The surface this binder covers runs along the target's N-terminal loop and over neighbouring helices, mixing exposed backbone, hydrophobic side chains and charges. The target is the UPF0122 protein HXK80_08675 from a Lachnospiraceae bacterium, and the binder is a nanobody. Every structure and outcome here is a computed prediction, untested by experiment.

Target sequence: MDGIIDLGRLYDFYGELLTVHQRQIYEAAVYEDLSLNEIAKENGITKQGVHDLIRRCTRTMEAYEEKLHMIERFQRLQALCEETSTLCQDASLSREELAAGTEEKLQLMLQAISQD

Starting nanobody: QVQLQESGGGLVQAGGSLRLSCAASGRIGVNYLVGWFRKAPGKEREFVAAINWFLGKIYYADSVKGRFAFSRDNAKNTVYLQMNSLKPEDTAVYYCVAIRLLGSKLGRPRYTAYWGQGTQVTVSS

Predicted structure:
């Protein structure tokens, strides 16, 4: 299921770049699960205006992800953390094996943090 | 709350076609996926196809690409799965699902899933 777009995850990483008005509407739709009609009524605008605003905000945040890859980098860190946790729970590893495996995963985590 | 009702399953010979329908009763919000999973005996549930409801982007599992076609009818609040060139390995209970995506502020994806009852598809050789 790679490539699935989660509007909440986009917002979690890039929502701070939106205006206050954009954020309020986006959060209402995505986190509060209000209908477009409800949001339009609360804000004194049209349903189409709400729809267009949310779609435009989504495209803006997708464009930031395409250039910055912050979500992709975070997902890689999560995977490495999970792999490291699995190493730590493996009772069959010697102390030396655990140390070497953990050091390898830490070096990969440092690479993923790099913005190069 | 979303309630889902599947229909269109049945018995078909290999190479045949079936069309599944899933009618939703309730509101599908902005950050939802709606689609299909399947469960064959002795196997884990497997993703088949889904649509991002607001954006309209459709996703397929590799095993069904080119054979299955996903569509929706917004007026009826219904999604369809046209299944062509069916193989015996497509035999499964097919579940309609609505997944409310909840983002994540601390890393792991969060979601809520609403499942239909399932409809049996059996493909004989």
């Amino acid at each position: 299921m790679d490539g699935i777009i989660d509007l909440g995850r986009l917002y979690d990483f890039y929502g701070e770049l939106l205006t206050v008005h954009q954020r309020q509407i986006y959060e209402a739709a995505v986190y509060e699960d209000l209908s477009l009609n409800e949001i339009a009524k609360e804000n004194g605008i049209t349903k189409q205006g709400v729809h267009d605003l949310i779609r435009r905000c989504t495209r803006t945040m997708e464009a930031y992800e395409e250039k910055l890859h912050m979500i992709e980098r975070f997902q890689r860190l999560q995977a490495l953390c999970e792999e490291t946790s699995t190493l730590c729970q493996d009772a069959s590893l010697s102390r030396e094996e655990l140390a070497a495996g953990t050091e390898e995963k830490l070096q990969l985590m440092l690479q993923a943090i790099s913005q190069d | 709350q979303v309630q889902l009702q599947e229909s269109g399953g049945g018995l078909v010979q290999a190479g045949g076609s079936l069309r599944l329908s899933c009618a939703a009763s309730g509101r599908i919000g902005v950050n939802y996926l709606v689609g299909w999973f399947r469960k064959a005996p002795g196997k884990e549930r497997e993703f088949v196809a889904a649509i991002n409801w607001f954006l309209g982007k459709i996703y397929y599992a590799d095993s069904v690409k080119g054979r299955f076609a996903f569509s929706r009818d917004n007026a009826k609040n219904t999604v369809y799965l046209q299944m062509n060139s069916l193989k015996p390995e497509d035999t499964a209970v097919y579940y309609c699902v609505a997944i409310r995506l909840l983002g994540s502020k601390l890393g792991r994806p969060r979601y809520t899933a609403y499942w239909g009852q399932g409809t049996q598809v059996t493909v004989s050789s």

Numbering is sequential along each chain, without an antibody scheme. Each trial edits the best nanobody so far, called the template, which stays unless an edit is carried forward.

Q: How does p.Asn31Ile compare with the template?

A: It is predicted to do far worse. In CDR1, Asn31 hydrogen-bonds to target Asp6 and the backbone of target Leu7, and nestles against target Leu7 and Val30. Isoleucine's side chain cannot form those bonds, which may be why the variant finds no reliable binding position.

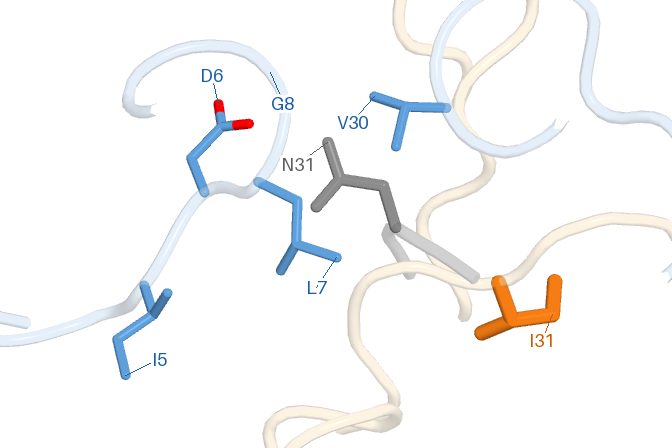
p.Asn31Ile is laid onto the earlier pose near target Asp6, Leu7 and Val30, with the old side chain gray, the new one orange and target residues blue. Throughout, dashed lines are the polar contacts of just the one model drawn; the description keeps to bonds found in a majority of the models.

Q: Is p.Gly103Phe + p.Arg108Tyr worse at binding than the template?

A: Yes, it is predicted to be worse. In CDR3, the Gly103 backbone bonds to target Asp6, and Arg108 forms a salt bridge with target Glu82. The variant's placement is uncertain. Crowding at 103, lost charge at 108, or both could be responsible.

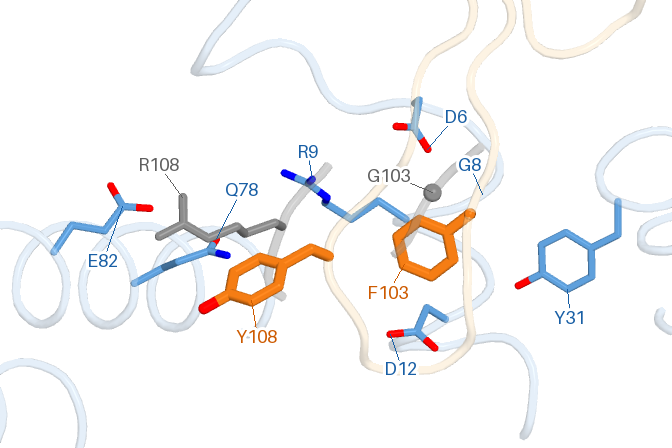
p.Gly103Phe + p.Arg108Tyr is shown with target Asp6, Arg9, Gln78 and Glu82.

Q: Does p.Leu101Asp bind more tightly than the template?

A: No, less tightly, by prediction. Leu101 in CDR3 rests against target Asp6. The variant has no dependable pose, plausibly because the two aspartates would repel.

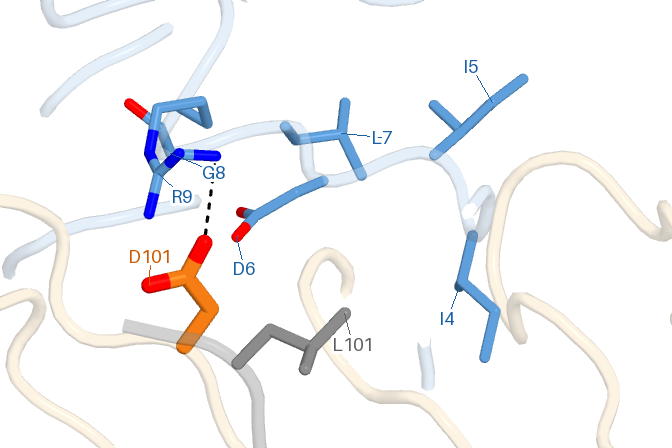
p.Leu101Asp is shown with target Ile4 through Arg9.

Q: Before p.Thr112Ile goes on an order sheet, does it hurt binding?

A: No, it is predicted to help, and it is carried forward. Neither side chain at this CDR3 position touches the target consistently, so the contacts do not explain the gain.

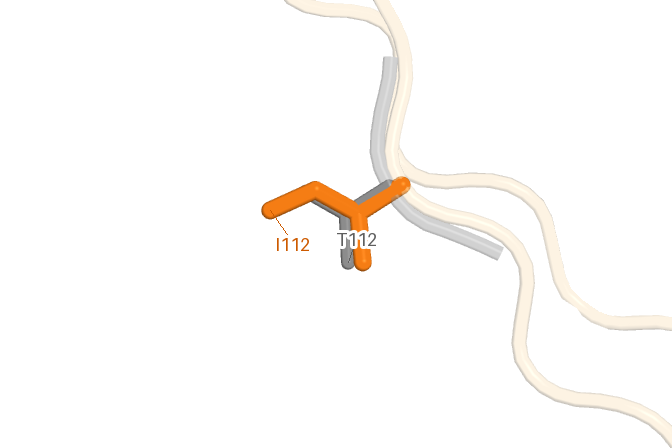
p.Thr112Ile is shown with no target residue close enough to draw.

Q: If the binder carried p.Lys105Arg + p.Pro109Asp, would binding strengthen?

A: Yes, it is expected to, and both CDR3 edits join the template. Arg105 keeps lysine's backbone bond and packing with target Asp12 and adds a salt bridge. Pro109 only grazes target Arg9, whereas Asp109 forms a salt bridge with it, despite lying near the like-charged target Asp6. Charge pairing probably helps, but this trial cannot divide the credit.

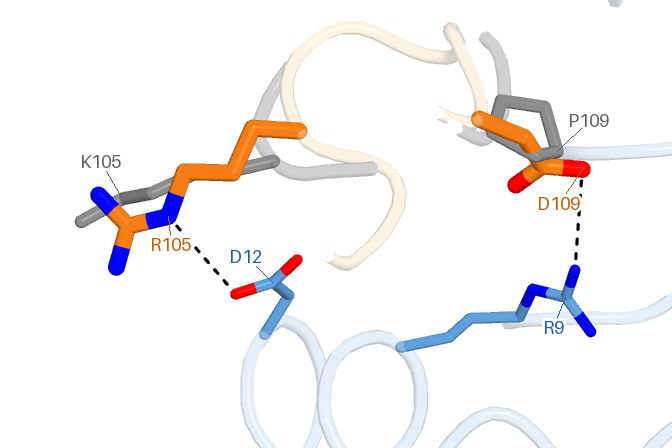
p.Lys105Arg + p.Pro109Asp is shown with target Arg9 and Asp12.

Q: How does p.Phe54Leu fare against the template?

A: It probably underperforms. Phe54 in CDR2 lies against target His51, Ile54 and Arg55. Leucine loses target Ile54, and the binder's Leu55 loses target Leu7. Despite contacts gained elsewhere, the smaller side chain seems to fill this helical patch less well.

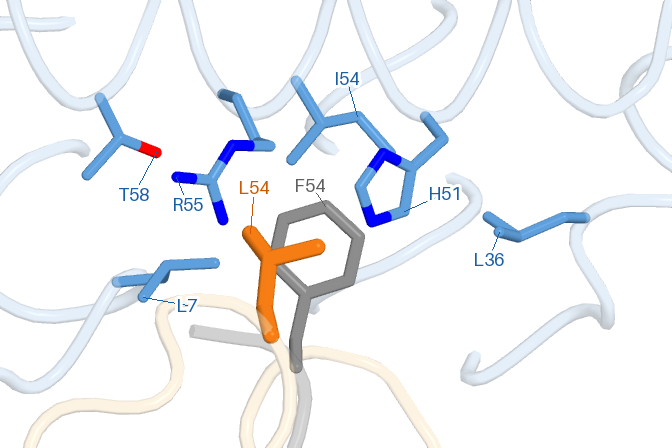
p.Phe54Leu is shown with target His51, Ile54 and Arg55.

Q: Is p.Asn52Phe a poorer binder than the template?

A: Yes, the prediction is poorer. Asn52 in CDR2 hydrogen-bonds to the backbone of target Ile5. Phenylalanine instead presses against target Ile4, Asp6 and Leu7, while the binder's Leu55 and Tyr59 lose their contacts with target Ile5. The large ring may disturb its neighbours' fit.

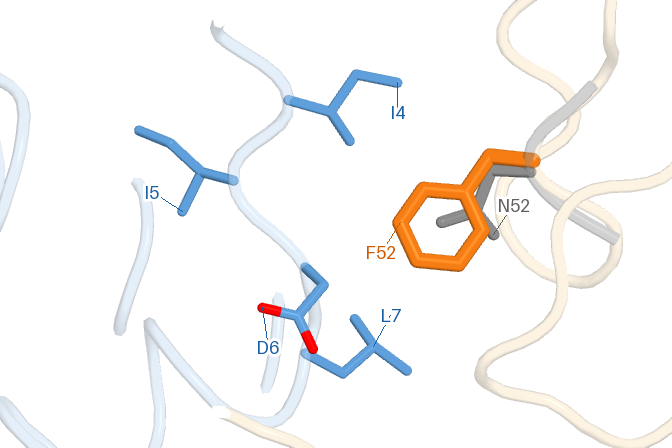
p.Asn52Phe is shown with target Ile4, Ile5, Asp6 and Leu7.

Q: Does p.Tyr32Met hold the target more tightly?

A: No, its modelled hold is looser. Tyr32 in CDR1 both lies against target Asp33 and hydrogen-bonds to it. Methionine, with neither ring nor hydroxyl, keeps no lasting contact, which likely explains the drop.

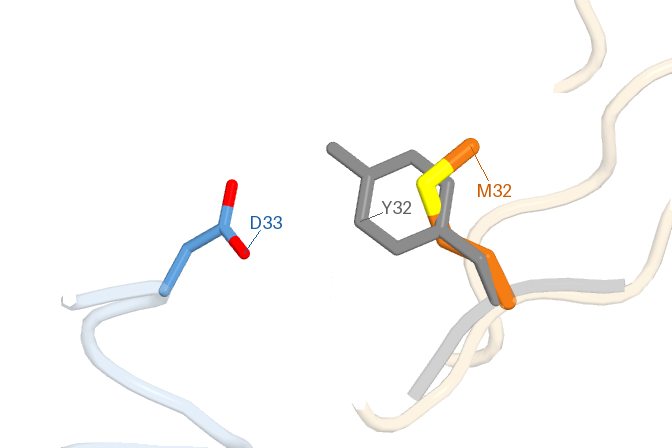
p.Tyr32Met is shown with target Asp33.

Q: Would p.Leu55Phe hurt binding?

A: Yes, predicted binding suffers. Leu55 in CDR2 sits among target Ile5, Leu7 and Thr58. Phenylalanine keeps these and reaches target Arg55, but the binder's Phe54 loses its backbone bond to that arginine. Although contacts appear elsewhere, the ring may be too bulky here.

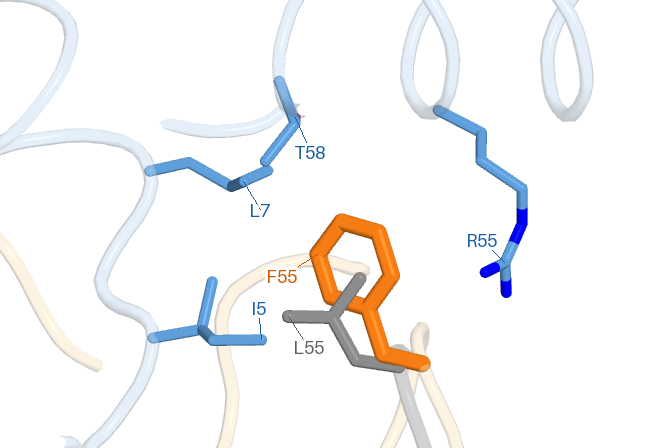
p.Leu55Phe is shown with target Ile5, Leu7, Arg55 and Thr58.

Q: With p.Leu55Asp, would binding get stronger?

A: No, it is predicted to weaken greatly. Aspartate gives up leucine's packing and only brushes target Ile5. The binder also loses hydrogen bonds from Phe54 and Tyr59 and the Arg105 salt bridge. A charge that prefers water probably suits this largely hydrophobic spot poorly.

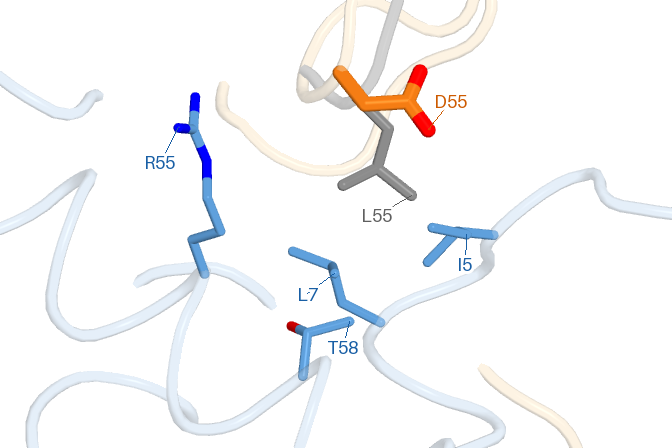
p.Leu55Asp is shown with target Ile5, Leu7, Arg55 and Thr58.

Q: How does p.Asn52His compare with the template?

A: It probably outperforms it, and it is carried forward. Histidine trades the bond to target Ile5 for packing against target Leu7. The binder's Arg27 gains a salt bridge with target Glu38, and its Val30 reaches target Leu36, although Phe54 loses its backbone bond. A smaller, more polar ring than phenylalanine's may fit without dislodging the binder's Leu55 and Tyr59.

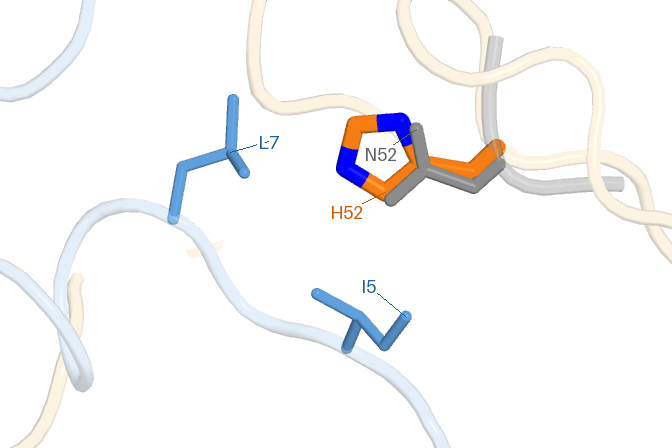
p.Asn52His is shown with target Ile5 and Leu7.

Q: Is p.Arg105Lys worse at binding than the template?

A: No, the predictions are comparable. In this template, Arg105 bonds to target Asp12 through its backbone and touches target Asp12 and Tyr31, with no salt bridge. Lysine keeps the Asp12 contacts, adds a bond to that residue's backbone and swaps target Tyr31 for Phe13. Either long, positive side chain seems to serve, hinting that Asp109 matters more in the earlier pair.

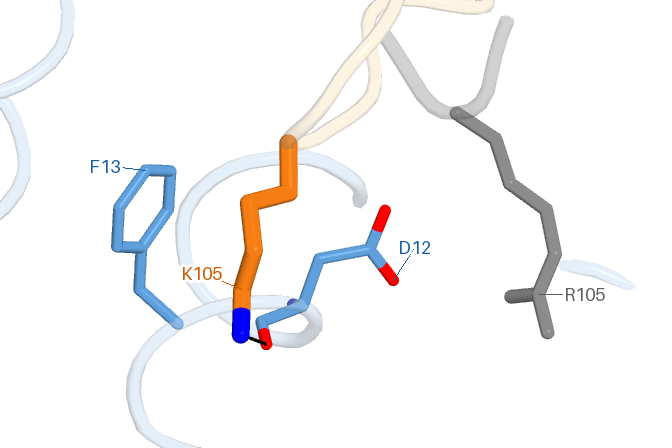
p.Arg105Lys is shown with target Asp12 and Phe13, the old binder laid onto the new pose.

Q: Does p.Phe54Tyr bind more tightly than the template?

A: No, it is computed to bind less tightly. Tyrosine gains hydrogen bonds to target His51 and Arg55 and keeps most of the packing, but loses target Leu7. The new bonds may not repay that loss and the cost of taking a hydroxyl out of water.

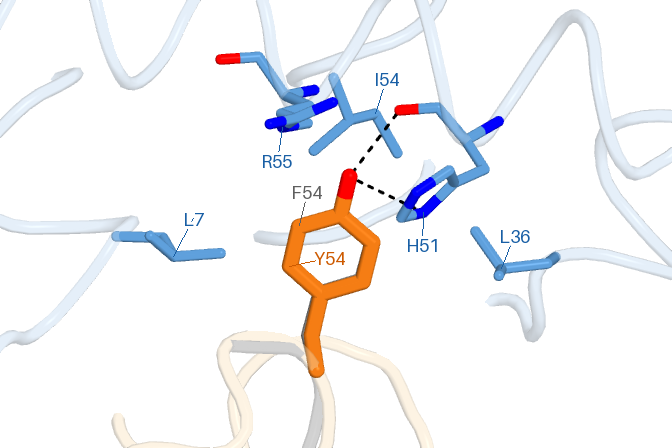
p.Phe54Tyr is shown with target Leu7, Leu36, His51, Ile54 and Arg55.

Q: Before ordering p.His52Lys + p.Ser104Gly, should we expect it to hurt binding?

A: Yes, predicted binding suffers badly. Lys52 leaves target Leu7 for Ile4 and the Ile5 backbone, and the binder's CDR1 loses target Glu38 and Leu36. In CDR3, Gly104 keeps serine's backbone bond to target Asp12 and adds one to target Arg9. Lost histidine packing or a floppier loop could contribute, but neither edit is tested alone.

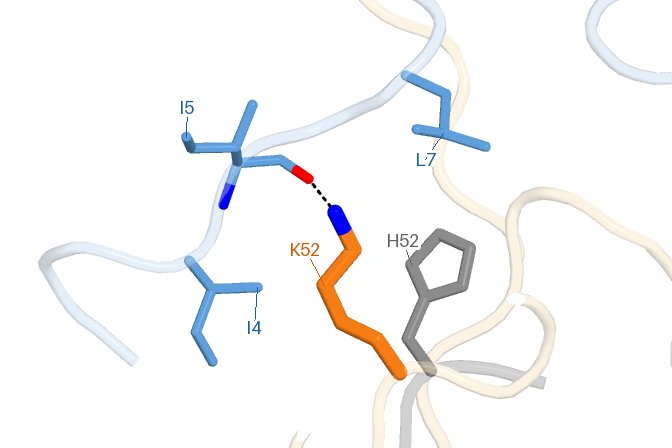
The p.His52Lys edit is shown with target Ile4, Ile5 and Leu7.

Q: If the binder carried p.Tyr59Phe + p.Arg108Phe, would binding strengthen?

A: No, it is expected to weaken. In CDR2, Phe59 still touches target Ile4 and also meets target Gly3, but lacks the hydroxyl that bonds to the backbone of target Ile5. Either side chain at 108 only skims target Gln78. The missing bond is the likelier cause, though the edits are not separated.

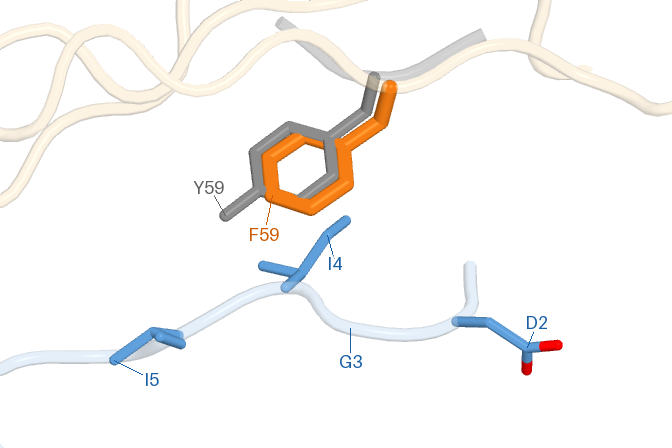
The p.Tyr59Phe edit is shown with target Gly3, Ile4 and Ile5.

Q: How does p.Asn31Val + p.Tyr59Ser measure up to the template?

A: It is predicted to fall far short, with no trustworthy pose. Valine cannot make asparagine's bonds to target Asp6 and Leu7, and serine is probably too short to replace tyrosine at target Ile4 and Ile5. The result echoes p.Asn31Ile, but both edits may contribute.

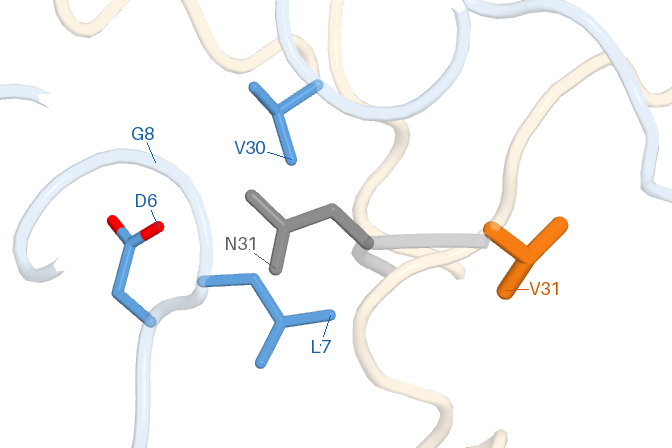
The p.Asn31Val edit is laid onto the earlier pose near target Asp6, Leu7 and Val30.

Q: Is p.Arg27Asn worse at binding than the template?

A: No, they are comparable in the prediction. Arg27 in CDR1 touches target Ser35 and forms a salt bridge with target Glu38, while asparagine makes no stable contact. That bridge apparently adds little, perhaps because water competes for the charges.

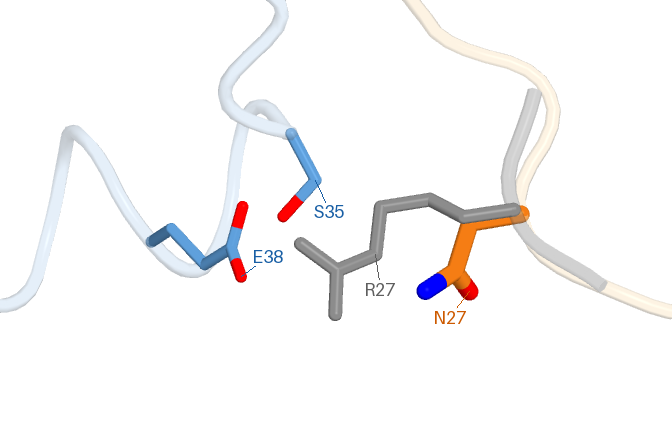
p.Arg27Asn is shown with target Ser35 and Glu38.

Q: Does p.Leu55Ile bind more tightly than the template?

A: No, about as tightly, by prediction. Isoleucine meets target Ile5 and Leu7 just as leucine does, and the binder's His52 gains contact with target Ile5. Similar size and hydrophobicity likely make the two interchangeable.

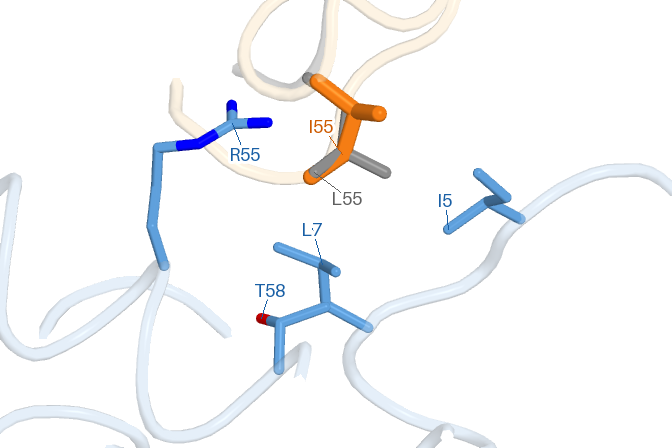
p.Leu55Ile is shown with target Ile5, Leu7, Arg55 and Thr58.

The best design overall carries p.Asn52His + p.Lys105Arg + p.Pro109Asp + p.Thr112Ile. It is predicted to bind far better than the starting nanobody, with a confidently modelled interface.

Final nanobody: QVQLQESGGGLVQAGGSLRLSCAASGRIGVNYLVGWFRKAPGKEREFVAAIHWFLGKIYYADSVKGRFAFSRDNAKNTVYLQMNSLKPEDTAVYYCVAIRLLGSRLGRDRYIAYWGQGTQVTVSS

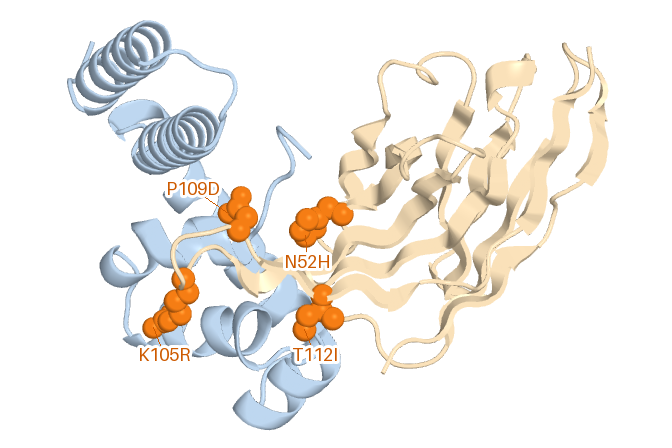
The final complex shows the target in pale blue and the binder in pale orange, with side chains that differ from the start as orange spheres.

The predictions favor a binder that grips the target's N-terminal stretch with both hydrogen bonds and close packing. On the binder, that means Asn31 for target Asp6 and Leu7, His52 against target Leu7, leucine or isoleucine at 55 for target Ile5 and Leu7, and probably Tyr59 for the Ile5 backbone. They also favor the binder's Phe54 on the patch around target Ile54, and its Tyr32 at target Asp33. In CDR3, they support Asp109 facing target Arg9, arginine or lysine at 105 beside target Asp12, and, for unexplained reasons, Ile112. The binder's Arg27 appears dispensable.

On the binder, the predictions argue against branched hydrophobic side chains at 31, aspartate at 55 or 101, phenylalanine at 52 or 55, and leucine or tyrosine at 54. Size and chemistry suited to each spot seem to matter more than simply adding contacts.